Researcher: The target is the fluoroacetyl-CoA-specific thioesterase-like domain-containing protein: MSGPADSQDMPEPERGGPGAPPLEPGAERSDEFEVTGPLLTDVGGTLGAAVLSTPGMIAMMERTCAVLAYEALPEGNATVGFEVCVKHVAGAAEGARCIVRAKLTDIADGRKLFFDVEVAEGDRTIGVGTHQRRVVNVPES

The starting antibody Fv, numbered sequentially along each chain, is: VH: QVQLVQSGAEVKKPGASVKVSCKASGYTFTLRNMHWVRQAPGQGLEWMGYINPKHGTAKYNEKFRGKATMTSDTSASTAYMELSSLRSDDTAVYYCARDGDVGQGRFYWGQGTTVTVSS VL: DIVMTQSPSTLSASVGDRVTITCKASQDVFDYLAWYQQKPGKAPKLLISDASKLASGVPSRFSGSGSGTEFTLTISSLQPDDFATYFCQQYEEDPLTFGQGTKLEIK

Predicted structure:
């Protein structure tokens, strides 16, 4: 089952190798995406044109946070979303090139990861907010 | 190897203050929050709060707000906890405890500092 | 504040016994639960995190189970080194809180 962000042409996430530094506050990641496909909505035809959906923006924010964490987590760990608090403050047209930026601002209790997130098109802020993820154990096979 | 070494035992009179230190080694000091936990004689463990050494900001259990002050010195890899206006019921062992590594558990503990408040 | 209640407060047992200690949370803490062992004059030592994850270097006779509001620490065959006080701790929300402790004594 793919999410709205999976249609983007992005490298597959990879874990850091043995001896990679642990995840620390201040870590940052940016991803560029094009507003196409499952990222689009026309709100049931009411807008007259397709634009970046709020769920699509959130999907890109979430993916960028998840990959930031995944690349620094030990084998057997991943993250799940816990909280999203964002404002979608501007529209992005079909075909727009947007950058999602994530910054890990805090780690609590060894399991709670706090991110600032932003989506921009050039100088325009499209969305901004925060995201919390929780570290989980992924069964090994 | 992670080590937390605390300052030595203190004997104080009521009304005085005390500052307990916790020197960290074996990891990058700013990577994890440093918590403080107290244990009164014959009692359980009570969380007091933490210092975020990267930002220098503290969060307190409300019970200890105004009583405890948590700070850190990143150049010395040392966390501090100061108790003010000491009373006899502040007599306890005070532990520093570092957050566990992501996905690897909970606290790494210092050896404890006994603070005795007696008239 | 989330109240953590352990039972029993004191437990007497013999070497080789299987013992269980229960910790109950006043609200859902999911699996954000740790168990510690503490010997007199010593700092607590982590046994279990995330309700059931055995900490590095801890003997496999220790195990944890449960989720939500009720949790169990089990020692499958007591050894002389296991006579100590045991605490649970929740870390789902601040303030972090501990159970009142269970003293495990030699019978």
């Amino acid at each position: 089952m793919s999410g709205p962000a999976d249609s983007q042409d992005m490298p597959e996430p990879e874990r850091g190798g043995p001896g990679a530094p642990p995840l620390e506050p201040g870590a940052e990641r940016s991803d560029e995406f094009e507003v196409t496909g499952p990222l689009l909505t026309d709100v049931g035809g009411t807008l007259g044109a397709a634009v970046l959906s709020t769920p699509g923006m959130i999907a890109m924010m979430e993916r960028t946070c998840a990959v930031l964490a995944y690349e620094a987590l030990p084998e057997g760990n991943a993250t799940v979303g816990f909280e999203v608090c964002v404002k979608h403050v501007a529209g992005a047209a079909e075909g727009a090139r947007c950058i999602v930026r994530a910054k890990l601002t805090d780690i609590a209790d060894g399991r709670k990861l706090f991110f600032d997130v932003e989506v921009a098109e050039g100088d325009r802020t499209i969305g901004v907010g925060t995201h919390q993820r929780r570290v989980v154990n992924v069964p090994e096979s | 190897q992670v080590q937390l070494v605390q300052s030595g035992a203190e004997v104080k009179k009521p009304g005085a203050s005390v500052k307990v230190s916790c020197k960290a080694s074996g990891y990058t000091f700013t990577l994890r929050n440093m918590h403080w936990v107290r244990q009164a004689p014959g009692q359980g463990l009570e969380w007091m709060g933490y210092i975020n050494p990267k930002h220098g900001t503290a969060k307190y259990n409300e019970k200890f707000r105004g009583k405890a002050t948590m700070t850190s010195d990143t150049s010395a890899s040392t966390a501090y906890m100061e108790l003010s206006s000491l009373r006899s019921d502040d007599t306890a062992v005070y532990y520093c405890a570092r957050d566990g590594d992501v996905g690897q558990g909970r606290f790494y503990w210092g050896q404890g500092t006994t603070v005795t408040v007696s008239s | 504040d989330i109240v953590m209640t352990q039972s029993p407060s004191t437990l007497s047992a013999s070497v080789g016994d299987r013992v269980t200690i229960t910790c109950k949370a006043s609200q859902d803490v999911f699996d954000y639960l740790a168990w510690y062992q503490q010997k007199p004059g010593k700092a607590p030592k982590l046994l279990i995190s995330d309700a059931s994850k055995l900490a590095s270097g801890v003997p496999s006779r220790f195990s944890g189970s449960g989720s939500g509001t009720e949790f169990t620490l089990t020692i499958s065959s007591l050894q002389p080194d296991d006579f100590a006080t045991y605490f649970c701790q929740q870390y789902e929300e601040d303030p972090l809180t501990f159970g009142q402790g269970t003293k495990l004594e030699i019978k």

Modeller: Every structure and every effect on binding here is a computer prediction, not a measurement.

Researcher: The first trial is heavy G103S, in CDR-H3. How does it fare?

Modeller: It comes out level with the start in the prediction, so the start remains the baseline. Heavy G103 makes a backbone-to-backbone hydrogen bond with target G110, while serine finds no lasting partner. Other contacts rearrange, with heavy V102 trading target I107 for P74, and the gains may offset the losses.

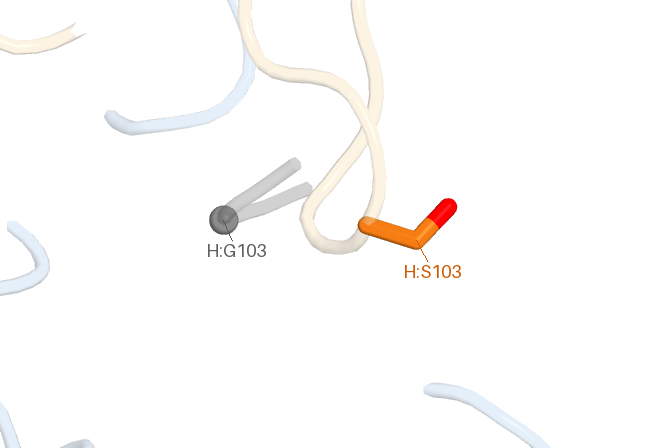
Heavy G103S, with the old binder overlaid on the new pose, is shown with old in gray and new in orange; target residues, blue in these close-ups, are too distant to appear here. Here and below, any dashes link polar atoms that lie close in one sampled model; the description keeps to bonds found in a majority of the models.

Researcher: What about heavy K54R, in CDR-H2?

Modeller: That comes out ahead in the prediction and becomes the baseline. Lysine rests against target P25 and hydrogen-bonds to its backbone. Arginine keeps only the packing, and heavy R106 loses a hydrogen bond to the backbone of target D109, so the contacts don't explain the gain.

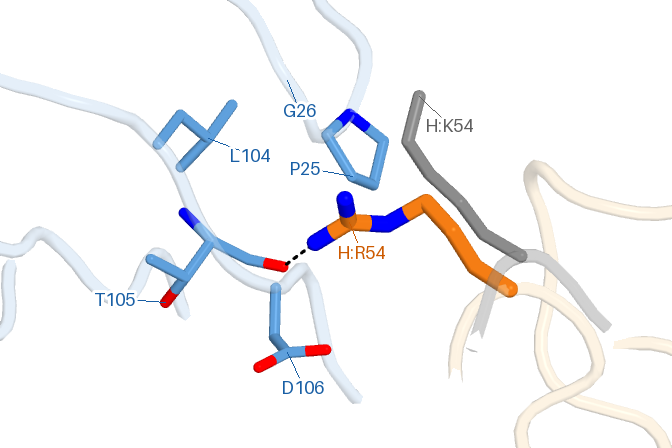
Heavy K54R is shown with target P25, G26, L104, T105 and D106.

Researcher: Next is heavy R32K/light D31Y, in the first CDR of each chain.

Modeller: The pair falls far behind in the prediction. Two salt bridges disappear: heavy R32 with target E24, and light D31 with target R111. The lysine holds no stable contact despite keeping the charge, and the tyrosine lies against target V136. Light Y32 also lets go of target R134. Lost charge pairing is a plausible cause, though neither change is isolated.

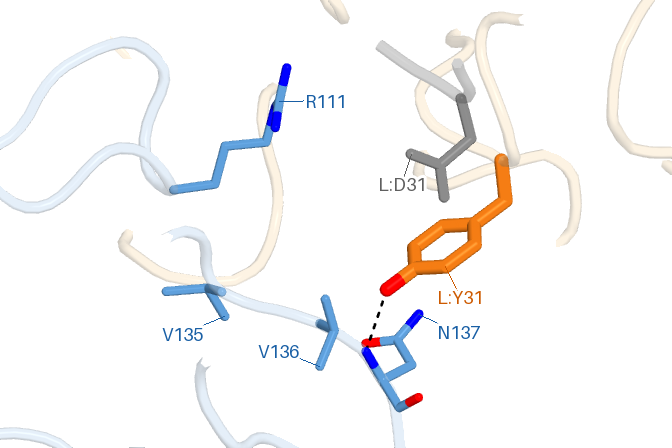
Light D31Y appears beside target R111, V135, V136 and N137.

Researcher: And heavy G100E/light L96K, in CDR-H3 and CDR-L3?

Modeller: The prediction puts it far behind. In the baseline, heavy G100 only grazes target G110, and light L96 only grazes target D109. The variant cannot be placed reliably on the target. Perhaps long, charged side chains don't fit so close to that loop, but there are no dependable new contacts to judge from.

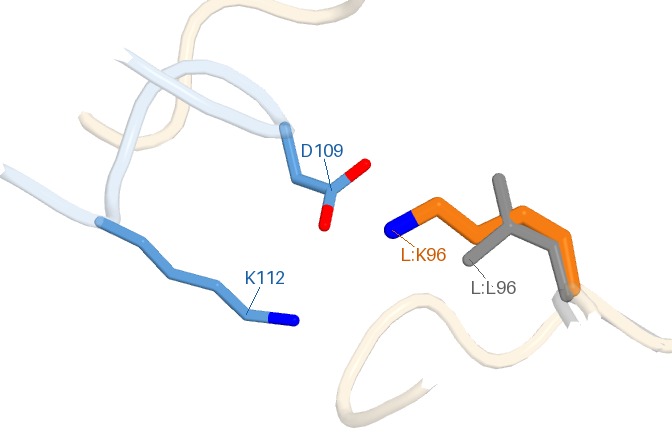
Light L96K is overlaid on the earlier design's pose, with target D109 and K112.

Researcher: What does light Y32D do by itself, in CDR-L1?

Modeller: It comes out behind in the prediction. The tyrosine lies against target R111 and R134 and hydrogen-bonds to the latter. Aspartate forms salt bridges with both, but keeps packing only with target R111. This suggests that a broad ring against the arginines is worth more here than an opposite charge.

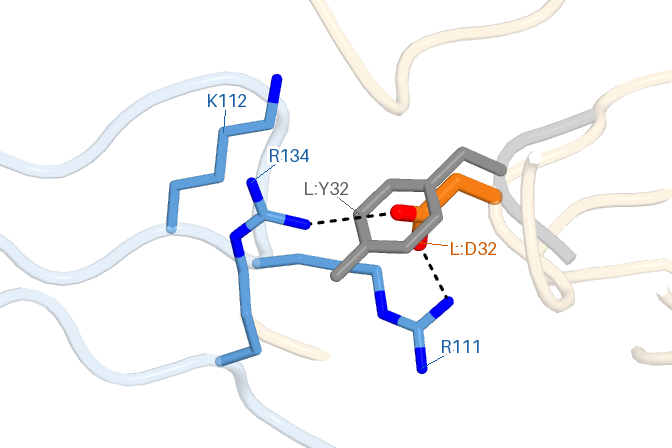
Light Y32D is drawn with target R111, K112 and R134.

Researcher: How about heavy V102H/light E93D, in the two third CDRs?

Modeller: The predicted result is about even, and the baseline stays. The antibody adopts a different pose, in which the histidine meets target P139, whereas valine sits against target I107 and V135. Light E93 hardly reaches target K112, but aspartate forms a salt bridge with it, while also approaching the negative target D109. Attraction and repulsion may roughly cancel.

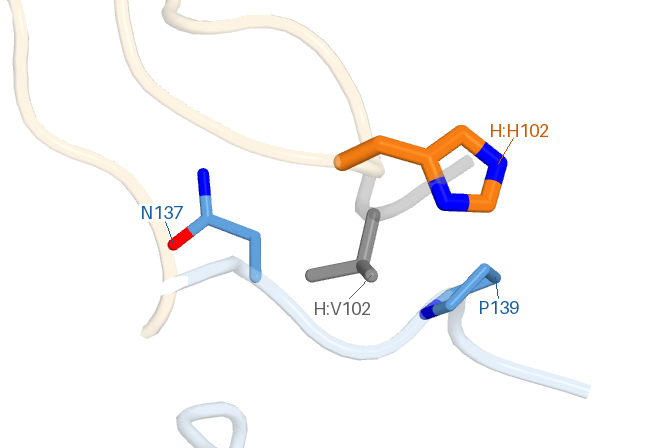
Heavy V102H is shown with target N137 and P139, the old binder overlaid on the new pose.

Researcher: What happens with heavy R32G/light D31N?

Modeller: It lands behind the baseline in the prediction. The salt bridges to target E24 and R111 are again gone, and the pose differs. Glycine just brushes target N137, and asparagine has no persistent contact. Asparagine is about the size of aspartate, which hints that charge matters at light 31, but the heavy change could also be responsible.

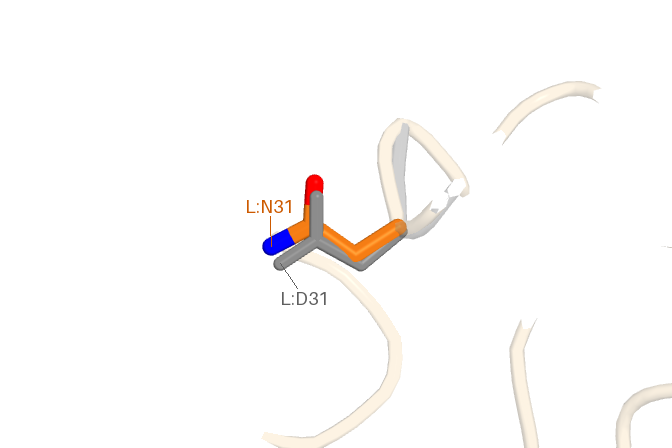
Light D31N is shown with the old binder overlaid on the new pose and no target residue near enough to draw.

Researcher: The next trial is heavy R54Q/light Y91H, in CDR-H2 and CDR-L3.

Modeller: In the prediction, this one comes out behind. Glutamine only skims target P25 and T105, giving up arginine's packing against the proline. Histidine preserves the tyrosine's packing with target D109 and backbone hydrogen bond to target K112, and adds a hydrogen bond to that aspartate. Heavy H55, however, loses its bond to target D106. A looser CDR-H2 may outweigh the addition.

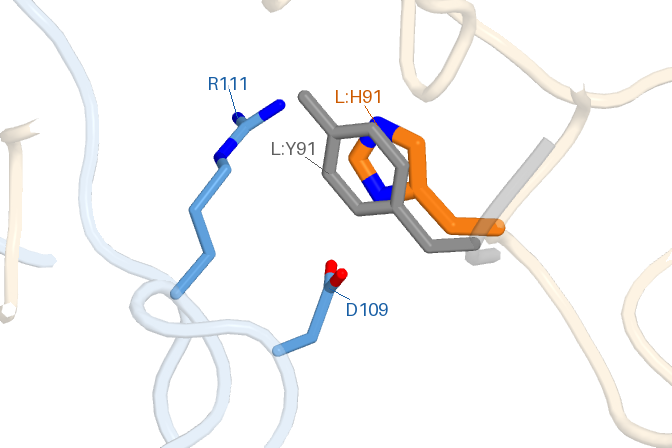
Light Y91H appears with target D109 and R111.

Researcher: And heavy R32H/H55R, in CDR-H1 and CDR-H2?

Modeller: It is roughly tied in the prediction, so neither change is kept. Heavy 32 gives up its salt bridge to target E24. At heavy 55, arginine replaces histidine's hydrogen bond to target D106 with a salt bridge and packing, and also bonds to the backbone of target T105. One charge pair may be compensating for the other.

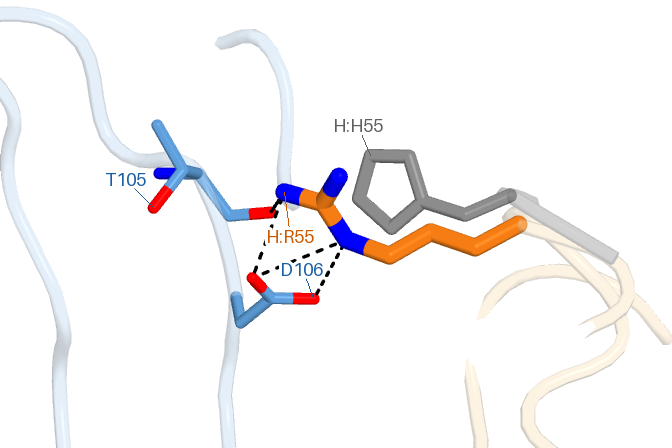
Heavy H55R is drawn beside target T105 and D106.

Researcher: What about light Y32D/D50R, which brings in CDR-L2?

Modeller: That ends up far behind in the prediction. Aspartate at light 32 again substitutes salt bridges for the ring's contacts. Light D50 pairs with target R111, and arginine there puts positive beside positive, although it also touches target V136 and bonds to the backbone of target V135. The drop exceeds that of light Y32D alone on the same baseline, so the charge reversal probably adds a penalty.

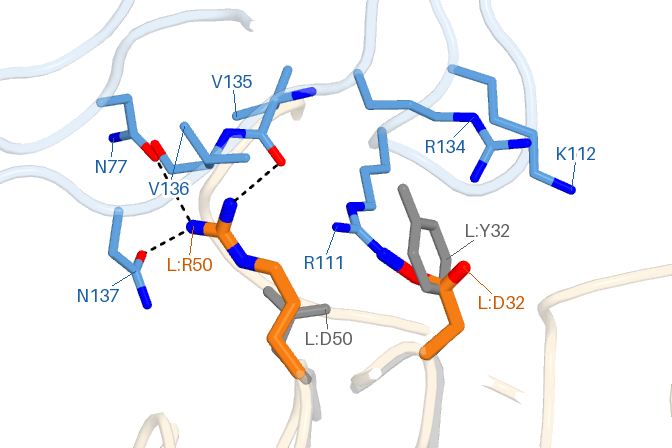
Light Y32D/D50R is shown with target residues including R111, R134, V135 and V136.

Researcher: How does heavy L31G/R106S do, in CDR-H1 and CDR-H3?

Modeller: The prediction leaves it about level, and the baseline is unchanged. Leucine's packing against target E24 dwindles to a glancing contact, and serine retains neither arginine's salt bridge nor its packing with target D109. Both original side chains therefore look dispensable here.

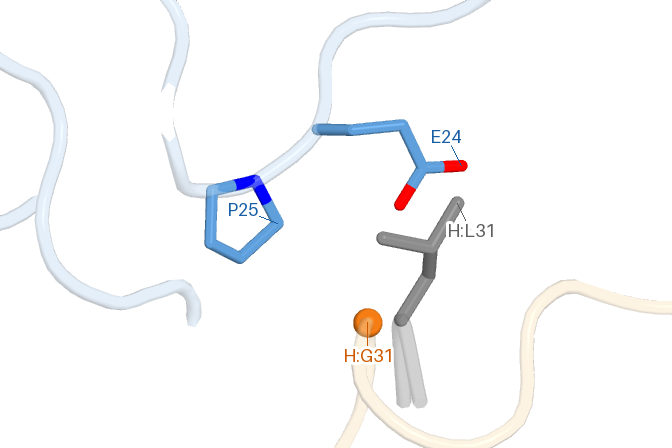
Heavy L31G appears near target E24 and P25.

Researcher: Next comes heavy R32H/light E92Y, in CDR-H1 and CDR-L3.

Modeller: This pair comes out ahead in the prediction, and both changes join the baseline. Two salt bridges go: heavy 32 with target E24, and light 92 with target R134. The new tyrosine lies against target F82 and R134, both on strands, and its backbone bonds to the arginine where glutamate's bonds to target K112. The pose shifts, bringing light F30 against target V136. Aromatic packing may be the benefit, but neither change is tested alone.

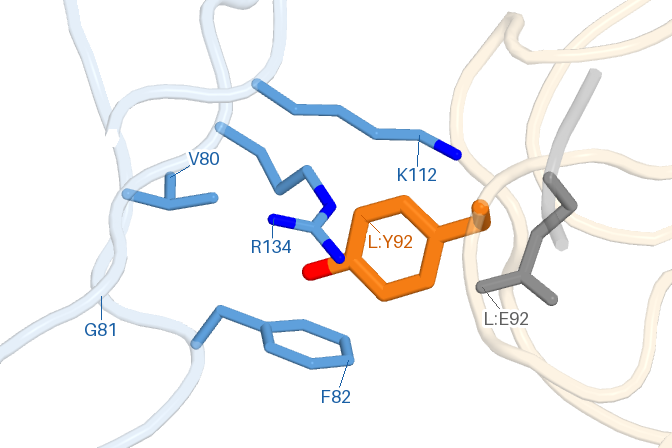
Light E92Y is drawn with target V80, G81, F82, K112 and R134.

Researcher: And heavy N52K/light Y32T, in CDR-H2 and CDR-L1?

Modeller: It drops far behind in the prediction. Lysine gains a salt bridge with target D106, which asparagine scarcely reaches. But in this baseline light Y32 packs against target R111, K112 and R134 and hydrogen-bonds to the backbones of target R111 and V135. Threonine keeps only the packing with target R111, and the pose moves. Losing the ring is the likelier cause, though the lysine may contribute.

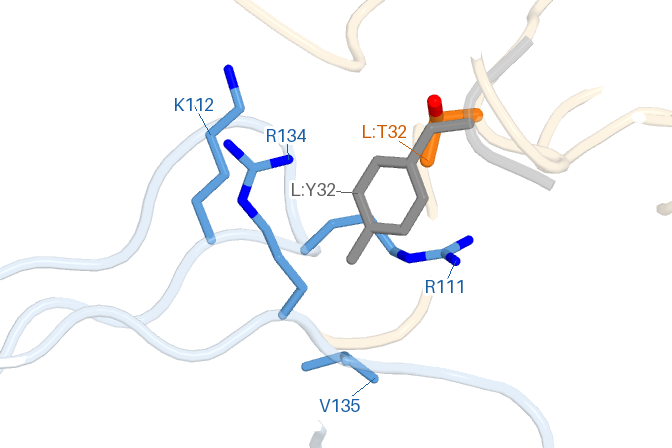
Light Y32T is shown among target R111, K112, R134 and V135.

Researcher: What does light Y32D do on this baseline?

Modeller: Here it comes out far behind in the prediction. Salt bridges to target R111 and R134 replace all of tyrosine's packing and hydrogen bonds. As the pose shifts, light F30 leaves target V136 and light D31 loses a bond to target N137. The cost is greater than before, possibly because the tyrosine now supports more of the interface.

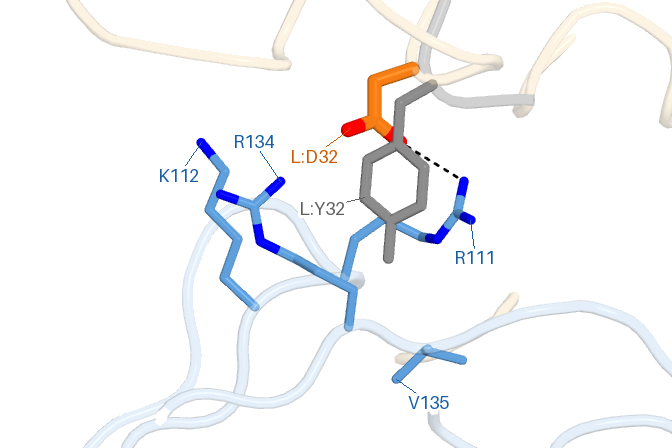
Light Y32D appears with target R111, K112, R134 and V135.

Researcher: How about heavy N52D/light Y32V?

Modeller: The prediction places it far behind, with no reliable binding pose. Valine is hydrophobic but probably too short to cover the surface that tyrosine does, and aspartate at heavy 52 could be repelled by the nearby target D106. Both ideas are inferences from the baseline's structure.

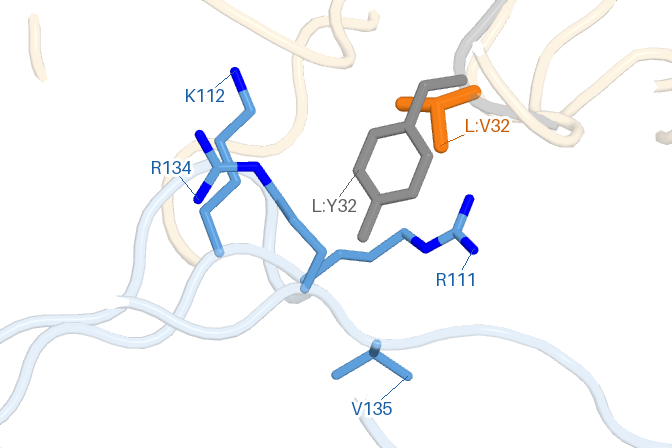
Light Y32V is overlaid on the earlier design's pose, with target R111, K112, R134 and V135.

Researcher: What happens with heavy R106G/light F30S, in CDR-H3 and CDR-L1?

Modeller: It moves ahead in the prediction and becomes the baseline. Heavy 106 loses its salt bridge with target D109, light 30 loses its packing against target V136, and neither new residue makes a lasting contact. The pose shifts, however: heavy L31 returns to target E24, heavy N52 hydrogen-bonds to target D106, and heavy R54 bonds to the backbone of target T105. Removing bulk may let the heavy loops settle better, although the two changes can't be separated.

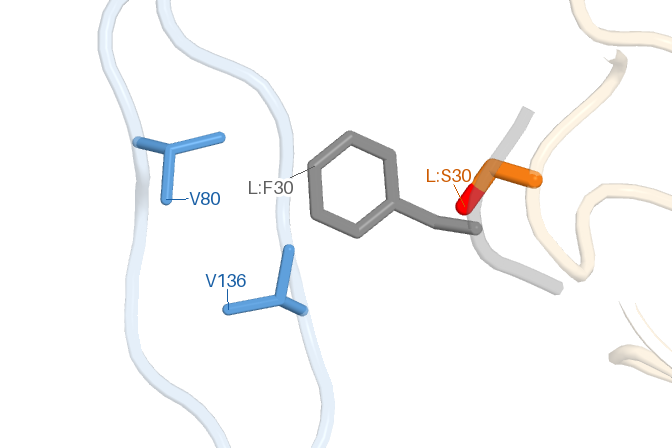
Light F30S is drawn near target V80 and V136.

Researcher: And light Y32F/Y92E?

Modeller: That comes out about even in the prediction and isn't carried forward. Phenylalanine loses the tyrosine's hydrogen bonds but still packs against target R111, K112 and R134. Glutamate at light 92 exchanges packing with target F82 for a salt bridge with target R134. This suggests that the ring matters more than the hydroxyl at light 32, and cautions against crediting light Y92 alone for the earlier gain.

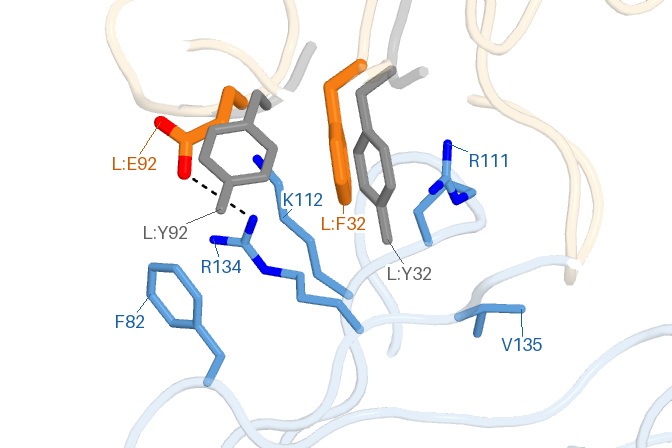
Light Y32F/Y92E is shown with target F82, R111, K112, R134 and V135.

Researcher: Which design is best overall?

Modeller: The one carrying heavy R32H/K54R/R106G and light F30S/E92Y. It comes out far ahead of the start in the prediction, with a confidently modelled interface. Its sequence is: VH: QVQLVQSGAEVKKPGASVKVSCKASGYTFTLHNMHWVRQAPGQGLEWMGYINPRHGTAKYNEKFRGKATMTSDTSASTAYMELSSLRSDDTAVYYCARDGDVGQGGFYWGQGTTVTVSS VL: DIVMTQSPSTLSASVGDRVTITCKASQDVSDYLAWYQQKPGKAPKLLISDASKLASGVPSRFSGSGSGTEFTLTISSLQPDDFATYFCQQYYEDPLTFGQGTKLEIK

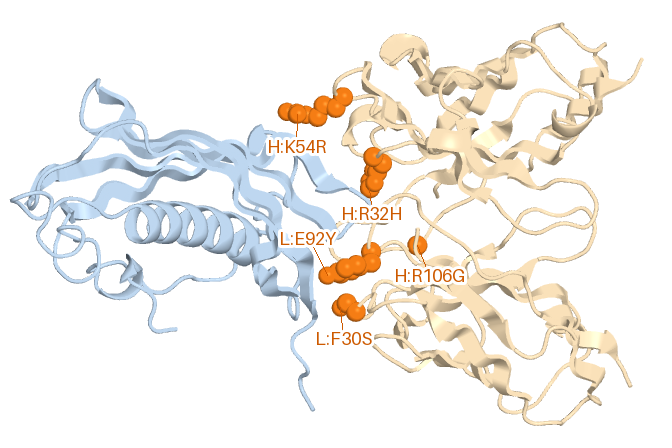
The whole final complex has the target in pale blue, the binder in pale orange and the side chains that differ from the start as orange spheres.

Researcher: So what does this target want from a binder?

Modeller: The predictions most clearly favor an aromatic ring at light 32, lying against target R111, K112 and R134. These basic side chains offer broad surfaces for packing as well as charge. Beside the ring, they favor aspartates at light 31 and 50 to pair with target R111, though that evidence comes from combined changes. Light Y91 rests on target D109, and light 92 appears to accept either tyrosine against target F82 or glutamate paired with target R134.

On the heavy chain, arginine is favored over lysine at 54, next to target P25 and T105. In the best model, the polar heavy N52 and H55 hydrogen-bond to target D106, while heavy D99 and G103 hold the backbone of the target's D109–G110 loop. Large side chains seem unnecessary at heavy 106 and light 30.

The predictions argue against small residues at light 32, a positive charge at light 50, removing the salt bridges of heavy 32 and light 31 together, and putting long, charged residues at both heavy 100 and light 96. They do not favor adding salt bridges at the expense of the ring at light 32.